Mutating a minibinder against a bacterial transposase

The target is a bacterial IS204/IS1001/IS1096/IS1165 transposase DDE domain-containing protein, or possibly one domain of it.

Target sequence: MAGIVVQHLTVARVAEGLGVSWDCANTSVLEEGRRVLINDEHRFEGVTTIGVDEYVWRHTRRGDKFVTVIIDLTPLREGRGPARLLDMVEGRSKKAFKEWLSQQDPAWRDRIEVVAMDGFTGFKTAAKEELPDAVEVMDPFHVVQLAGDALDHCRQRVQQDTTGHRGRSGDPLYGVRKTLHTGMDLLTDKQRTRLEGVFAQDAHVGVEATWGIYQKIVAAYRDPDPKAGRAQLAHVIEVISRGVPAALAEIITLGRTLKRRATDVLAYFERPHTSNGPTEALNGRLEHLRGSALGFRNLTNYIARSLLEAGGFRPQLHPQS

Starting minibinder: MSFEYFQFLPIEELRFEVEALLEFVREMGSPRIRERVKRILQELFSVGGEETRELAREALRRL

Computed backbone of the complex, before any changes:
Amino acid sequence: MAGIVVQHLTVARVAEGLGVSWDCANTSVLEEGRRVLINDEHRFEGVTTIGVDEYVWRHTRRGDKFVTVIIDLTPLREGRGPARLLDMVEGRSKKAFKEWLSQQDPAWRDRIEVVAMDGFTGFKTAAKEELPDAVEVMDPFHVVQLAGDALDHCRQRVQQDTTGHRGRSGDPLYGVRKTLHTGMDLLTDKQRTRLEGVFAQDAHVGVEATWGIYQKIVAAYRDPDPKAGRAQLAHVIEVISRGVPAALAEIITLGRTLKRRATDVLAYFERPHTSNGPTEALNGRLEHLRGSALGFRNLTNYIARSLLEAGGFRPQLHPQS
Amino acid sequence: MSFEYFQFLPIEELRFEVEALLEFVREMGSPRIRERVKRILQELFSVGGEETRELAREALRRL
């Protein structure tokens, strides 16, 4: 029964088969899933590596509504399976994450070795206060995103400076964002030729310089030798935090940000697989549930449905034949 | 980042900017970026005052 909670059409078929409303069937499935799967006393056993992130669960007229997402990264680090959703709590704040941590058994908290997070200082401070022995790791996905944002801002500034507008079809920098954000070893020959044309223009030297930094950061995380990756990223941070010409303002800002968190950024390389990024499939499933949330009227039910979908219960919900 | 940007800097700011430029190019530049920096420095040498020409000459040697 709980295995059908993750799909709207499946709940409708259960309701039809049982002669009850969709809402009644959905409520019954969620209550059983909570009792059997979510509230299992042993569900948190063996967790040593967690990630914390935010997720927008609702867009409103006054802005986005957030949840704090806690992810078990231990299976990825141990090579025994995918990451799983551990819990979700309302809000995005130091308080939300700290309170969740403080509610956990002290012995469980003492077993947490690594916490992966984005650049939000509130999560870092909560982790330091409630998990003082854990190593804090800045999520590589966030570091690459920071570099990508610098590249986007540089591209947009140069395009504005050279054409007087943000972009139009036919402009040299129009439509190249995805190609610029493609790792060097993933570029096709056509994409390489396009970038060579873009970079051949003298006005685009800042875009090429920022792109080069982006590529070095991506390459550091892709290096099969973590020690080499660490050395390269440490070198990039040192260079861009010290000797960058004022004309490369986006690189200067990136360097300041990464230097400030360099310990957390570089800690990843001693603890590979401590990234929220490999949970892309999990995030896609959460977004699918939100997009098909015709039967979800409140956060509590959304959290329960998300946990049943992404909490690592798939073997129990879909037994092998 | 062009010759026009550099040509109007006061000499003290120009020294800092050229030093930053050389350091960046050495560590993070490409052949294309290095060639553009070379051209900028050559233009500064050709049209600059005495202090600017000496700065540009030394920078070209280090490049």

All structures and outcomes below are computed predictions, and none has been verified by measurement.

1. Q: The incumbent, meaning the best design so far, is initially the starting minibinder. Its Glu17, in helix 2, rests against the target's loop residue Ala246 and hydrogen bonds to its backbone. Up, down or flat: where does mutating glutamate 17 to arginine send predicted binding?
A: Down, by a large margin. The model cannot place the variant on the target with confidence. A carboxylate can accept a hydrogen bond from a backbone NH, while arginine's side chain is a donor, so the mutation probably removes an anchor to the loop. Glu17 stays.

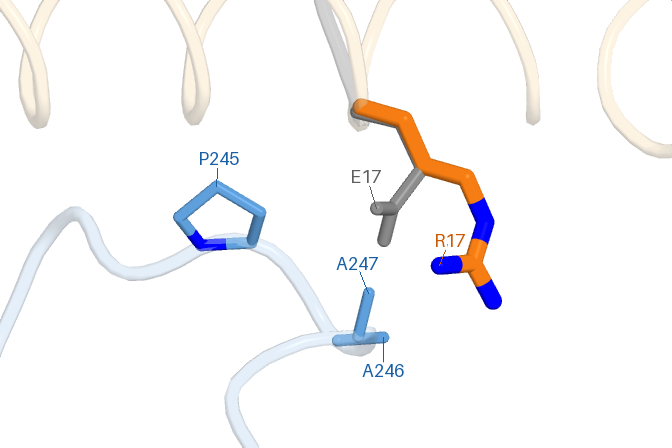
Glutamate 17 to arginine, laid onto the earlier design's pose beside target Pro245, Ala246 and Ala247, with the old side chain gray, the new one orange and target residues blue. In every panel, a dashed line is a polar contact in that particular model; the text counts only contacts that most of the models share.

2. Q: Also in helix 2, the binder's Leu21 touches the target's Pro245, while its Met28 reaches target Ile213, Lys216, His235, Val236 and Val239. How is predicted binding affected by leucine 21 to methionine together with methionine 28 to leucine?
A: Negatively, so neither is kept. Met21 still touches Pro245 and the binder's Ala20 gains target Val244, but Leu28 loses His235 and Val236. Shorter, branched leucine may not span the two target helices as methionine does, although this step cannot separate the two mutations.

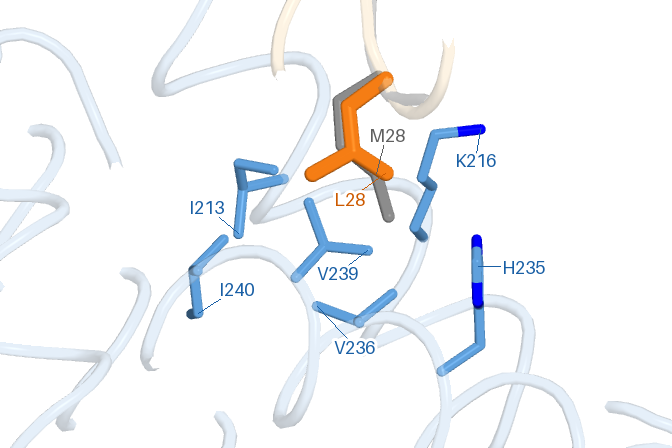
Methionine 28 to leucine, with target Ile213, Lys216, His235, Val236, Val239 and Ile240.

3. Q: The binder's Val37, in helix 3, has no lasting contact with the target. Statement: valine 37 to alanine would impair recognition. True?
A: Not true; recognition is predicted to improve, and the variant becomes the incumbent. Ala37 makes no lasting contact either, so the contacts do not explain the gain. Alanine suits helices better than valine and might help the binder hold its shape.

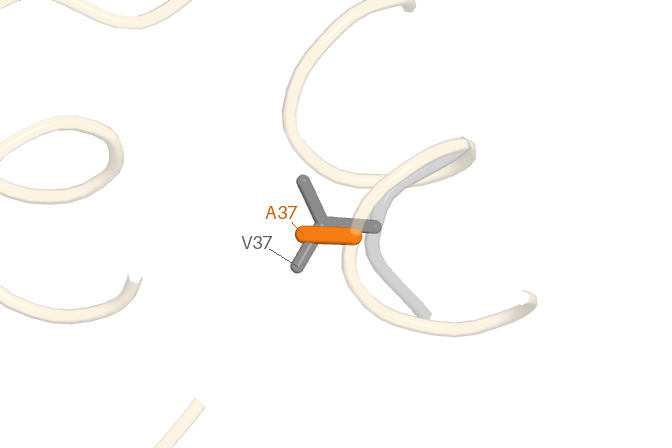
Valine 37 to alanine, with no target residue near enough to be drawn.

4. Q: In the binder's helix 3, Arg36 lies against the target's Asp202 and Val205 and forms a salt bridge with Asp202, while Leu44 makes no consistent target contact. Does arginine 36 to glutamate, combined with leucine 44 to isoleucine, move predicted binding up, down or not at all?
A: Far down, with no reliable bound arrangement, and both mutations are dropped. Putting a negative charge beside Asp202 is the likelier cause, but this pair alone cannot rule out an effect of Ile44 on the helix.

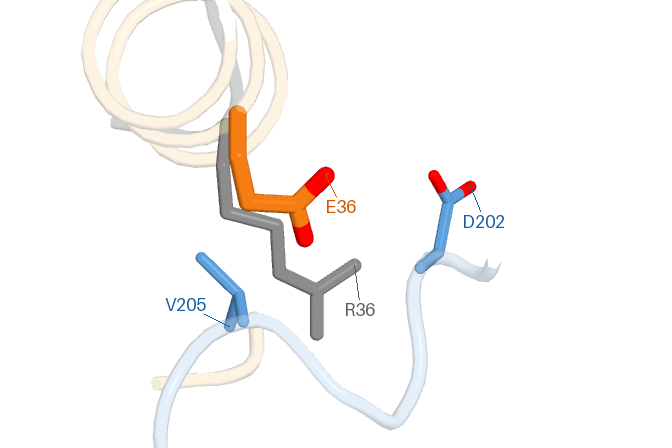
Arginine 36 to glutamate, with target Asp202 and Val205.

5. Q: The binder's Phe24, in helix 2, sits among the target's nonpolar Ala209, Ile213, Pro245, Leu248 and Ile251. Its Arg32, in helix 3, touches target Phe199, Ala200 and Glu208, hydrogen bonding to the Phe199 backbone and pairing with the charge of Glu208. How is predicted binding affected by phenylalanine 24 to valine plus arginine 32 to isoleucine?
A: Very negatively, and the incumbent stands. The binder docks differently, with Val24 against the target's Arg285 and Ile32 making no stable contact. Valine is probably too small for the pocket, and isoleucine cannot make arginine's polar bonds. Either loss could dislodge the binder.

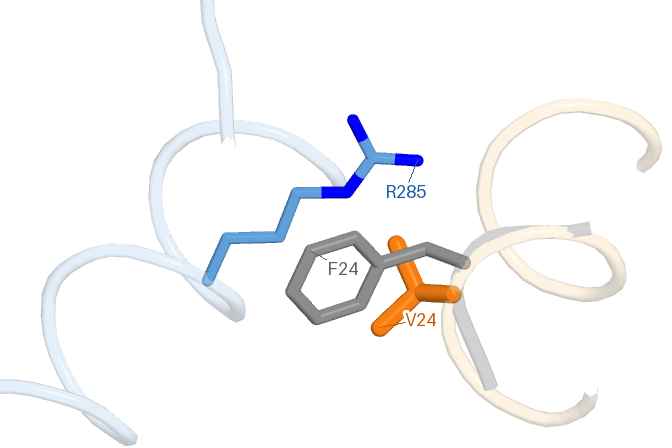
Phenylalanine 24 to valine, with the old binder laid onto the new pose and target Arg285 drawn.

6. Q: The incumbent's Phe24 occupies the pocket formed by target Ala209, Ile213, Pro245, Leu248 and Ile251. Statement: phenylalanine 24 to tyrosine would impair recognition. True?
A: True, recognition is predicted to be badly impaired, and no convincing complex emerges. Tyrosine adds only a hydroxyl, but that group needs room and is costly to take out of water, so it probably suits this nonpolar pocket poorly. Phe24 stays.

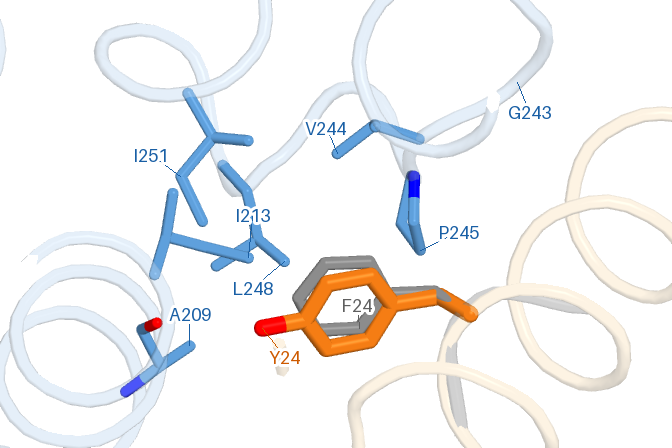
Phenylalanine 24 to tyrosine, with target residues including Ala209, Ile213, Pro245, Leu248 and Ile251.

7. Q: The binder's Ser30, in the loop between helices 2 and 3, hydrogen bonds to the target's Glu208. Up, down or flat: what does serine 30 to tyrosine do to predicted binding?
A: Down, steeply, and the model finds no placement it trusts. Tyrosine also has a hydroxyl, but carries it much farther from the backbone. It likely overshoots Glu208 and crowds the target helix with its ring. Ser30 is retained.

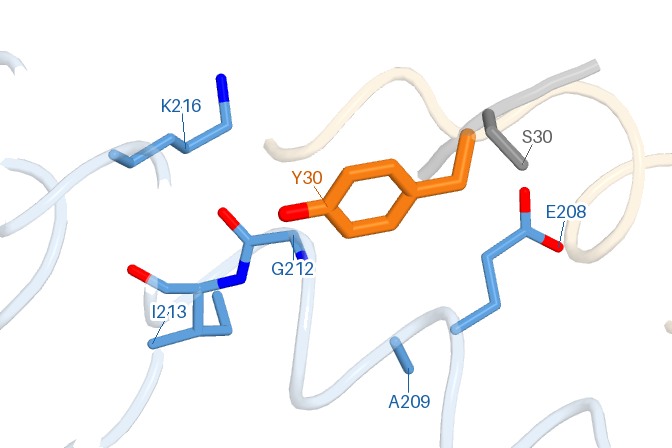
Serine 30 to tyrosine, with target Glu208, Ala209, Gly212, Ile213 and Lys216.

8. Q: The incumbent, which now carries Ala37, still uses Glu17 to touch the target's Ala246 and hydrogen bond to its backbone. How is predicted binding affected by glutamate 17 to arginine in this background?
A: Negatively, and by a lot. As in step 1, the variant has no dependable position on the target and is discarded. Whatever Ala37 contributes, it apparently cannot make up for losing the acceptor at the loop.

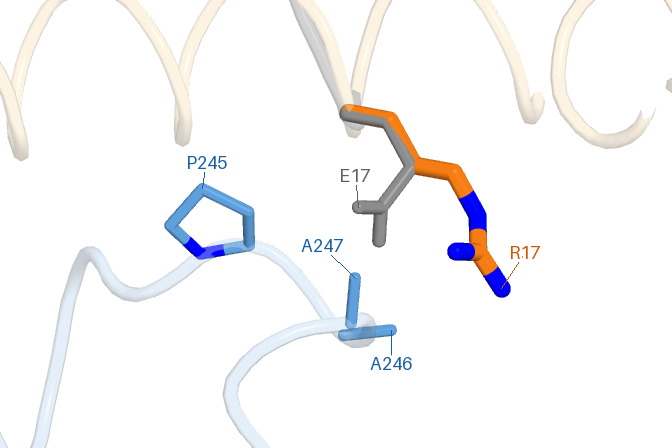
Glutamate 17 to arginine, laid onto the earlier design's pose, with target Pro245, Ala246 and Ala247.

9. Q: The binder's Arg36 touches target Val205 and is salt bridged to target Asp202. Statement: arginine 36 to glutamate, on its own, would impair recognition. True?
A: True, the predicted loss is large, so the incumbent is unchanged. Glu36 still touches Val205, and the binder's Tyr5 gains contact with target Ala246, but the new carboxylate sits close to that of Asp202. Attraction has likely become repulsion. This mutation is enough for a drop like that of step 4, without Ile44.

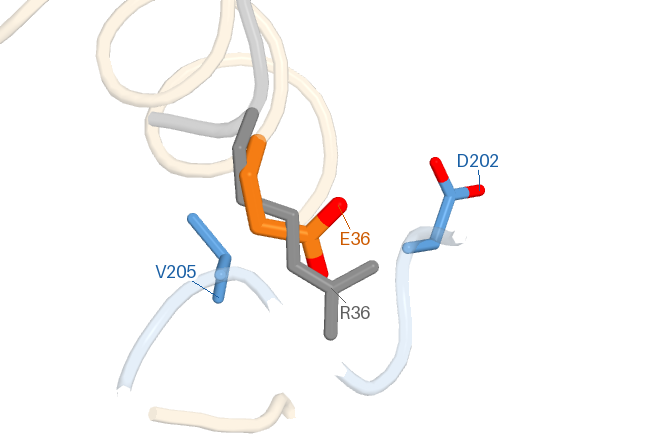
Arginine 36 to glutamate, beside target Asp202 and Val205.

10. Q: The binder's Glu23, in helix 2, forms a salt bridge with Arg242 in the target's loop. Is predicted binding up, down or flat after glutamate 23 to histidine?
A: Up, by a large margin, making this the new incumbent. His23 gives up the salt bridge, but lies against target Val239 and Gly243 and hydrogen bonds to the Val239 backbone. Surface salt bridges compete with water and often add little, so a ring fitted against the end of the target helix is plausibly worth more.

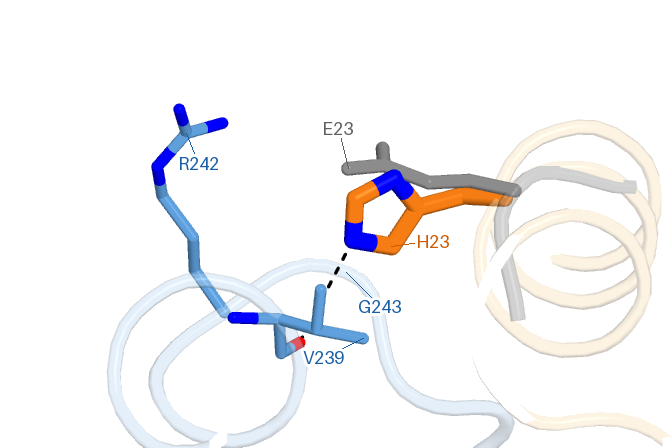
Glutamate 23 to histidine, with target Val239, Arg242 and Gly243.

11. Q: In the incumbent, Phe24 still fills the target's nonpolar pocket, and Arg36 still meets target Asp202 and Val205. How is predicted binding affected by phenylalanine 24 to tyrosine along with arginine 36 to alanine?
A: Strongly negatively, and neither is adopted. Tyr24 hydrogen bonds to the backbone of target Ala209 but loses Ile213, while Ala36 only grazes Val205. Elsewhere, the binder's His23 loses its hydrogen bond, its Met1 leaves target Pro245 and its Arg32 leaves target Ala200. Finding a partner for the hydroxyl may shift the whole binder. Step 6 makes tyrosine a sufficient suspect, and the effect of Ala36 remains unknown.

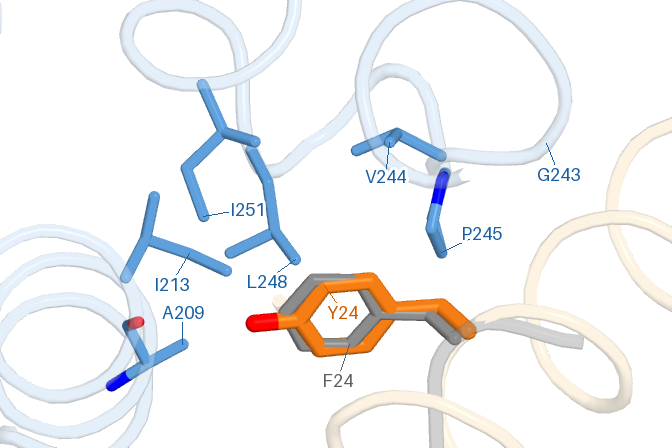
Phenylalanine 24 to tyrosine, among target residues including Ala209, Ile213, Pro245, Leu248 and Ile251.

12. Q: The binder's Phe24 contacts target Ala209, Ile213, Pro245, Leu248 and Ile251. Statement: phenylalanine 24 to histidine would impair recognition. True?
A: True, the modelled impairment is severe, with no credible docking. Histidine is aromatic but smaller and more polar, so it probably underfills the pocket and buries nitrogens that need partners. Together with valine and tyrosine, this suggests that both size and nonpolar character matter here. Phe24 remains.

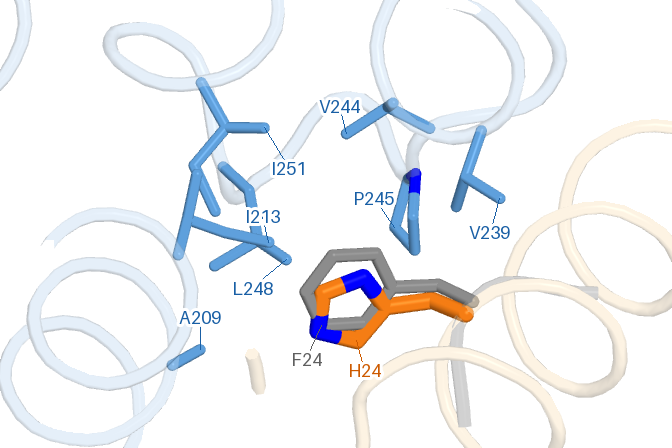
Phenylalanine 24 to histidine, with target residues including Ala209, Ile213, Pro245, Leu248 and Ile251.

13. Q: The binder's Tyr5, in helix 1, just brushes the target's Ala246, and its Arg36 touches target Val205 while pairing with Asp202. Up, down or flat: how does tyrosine 5 to phenylalanine with arginine 36 to valine affect predicted binding?
A: Up, and both mutations enter the incumbent. Phe5 settles against Ala246 and Ala247, and Val36 touches Asp202 and Val205 without a salt bridge. The binder's Met1 gains target Leu248 and its Ile33 gains Val205. Meanwhile, binder His23 loses its hydrogen bond and its contact with target Gly243, and binder Arg32 loses target Ala200. Better nonpolar packing probably outweighs these losses, though neither mutation can be credited alone. Position 36 evidently can do without a positive charge, which points to repulsion as the trouble in step 9.

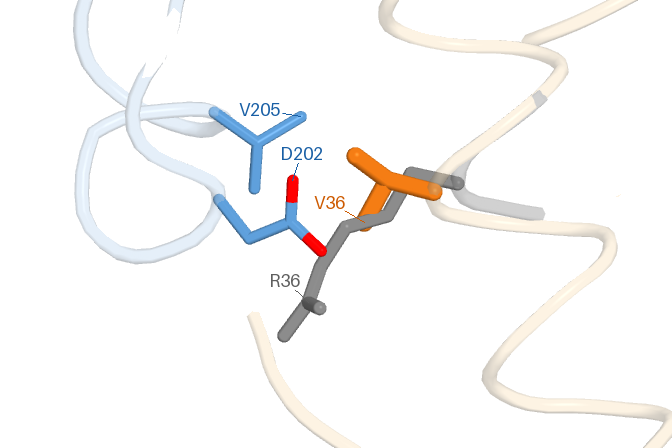
Arginine 36 to valine, with target Asp202 and Val205.

14. Q: The incumbent's Glu17 keeps its contact and backbone hydrogen bond with the target's Ala246. How is predicted binding affected by glutamate 17 to tryptophan?
A: Very negatively; the model is left unsure where the binder sits, and Glu17 is kept. Like arginine, tryptophan is bulky and offers a donor where glutamate offers acceptors. Lost hydrogen bonding, crowding of the loop or both could account for the two substitutions.

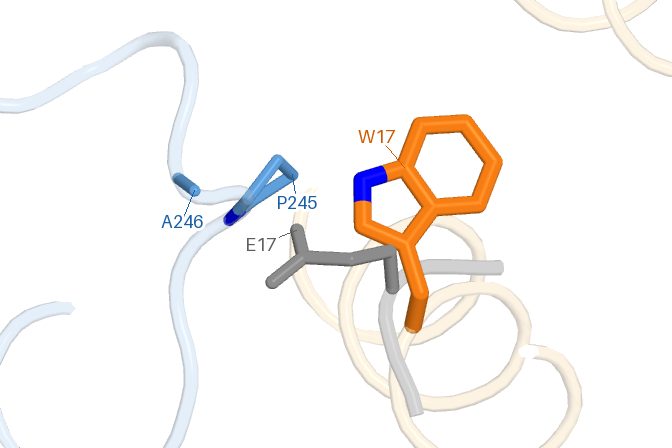
Glutamate 17 to tryptophan, with target Pro245 and Ala246.

15. Q: In the binder's helix 2, Ala20 lies against the target's Gly243, Val244 and Pro245, while Glu27 hydrogen bonds to target His235 and touches Val239. Statement: alanine 20 to leucine with glutamate 27 to isoleucine would impair recognition. True?
A: True, a large impairment is predicted, and both are rejected. Leu20 touches the same loop residues, and Ile27 keeps Val239 but cannot hydrogen bond to His235. The binder's His23 regains target Gly243, while its Met1 loses Pro245. Leucine may push the loop away, or the missing hydrogen bond may matter more; the pair does not reveal which.

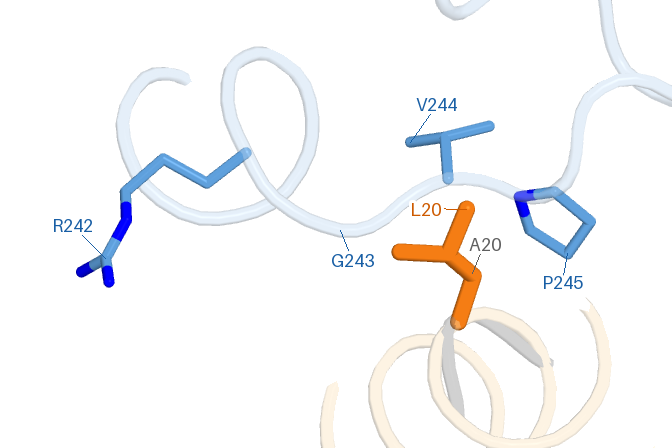
Alanine 20 to leucine, with target Arg242, Gly243, Val244 and Pro245.

The best design overall is the incumbent from step 13, which carries tyrosine 5 to phenylalanine, glutamate 23 to histidine, arginine 36 to valine and valine 37 to alanine. It is predicted to bind far better than the starting minibinder, and its interface is modelled with confidence.

Final minibinder: MSFEFFQFLPIEELRFEVEALLHFVREMGSPRIREVAKRILQELFSVGGEETRELAREALRRL

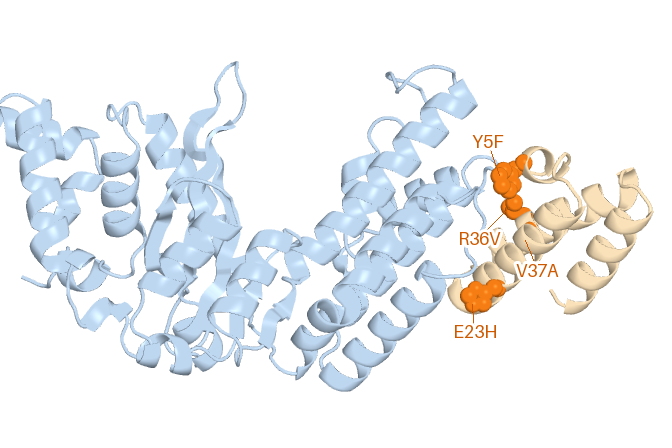
The whole final complex, with the target pale blue, the binder pale orange and the side chains that differ from the start shown as orange spheres.

For this target, the predictions favor a nonpolar center on the binder's helix 2. Phe24 fills the pocket of target Ala209, Ile213, Pro245, Leu248 and Ile251, and a long, flexible Met28 probably helps by reaching from Ile213 to His235 and Val236. Along the target's loop, they favor Glu17 as a hydrogen bond acceptor for the Ala246 backbone, with His23 nearby against target Val239. On helix 3, they favor alanine at 37, away from the interface, and accept Val36 against target Val205, tested together with Phe5 against target Ala246 and Ala247.

A small hydrogen bonding residue at binder position 30 appears to suit the target's Glu208. The binder's Ala20, Leu21, Glu27 and Arg32 also look worth keeping, though, like Met28, they were changed only in pairs. The predictions argue against polar rings or, less certainly, a small side chain at position 24, against bulky replacements at 17 or 30, and against a negative charge at 36 beside the target's Asp202.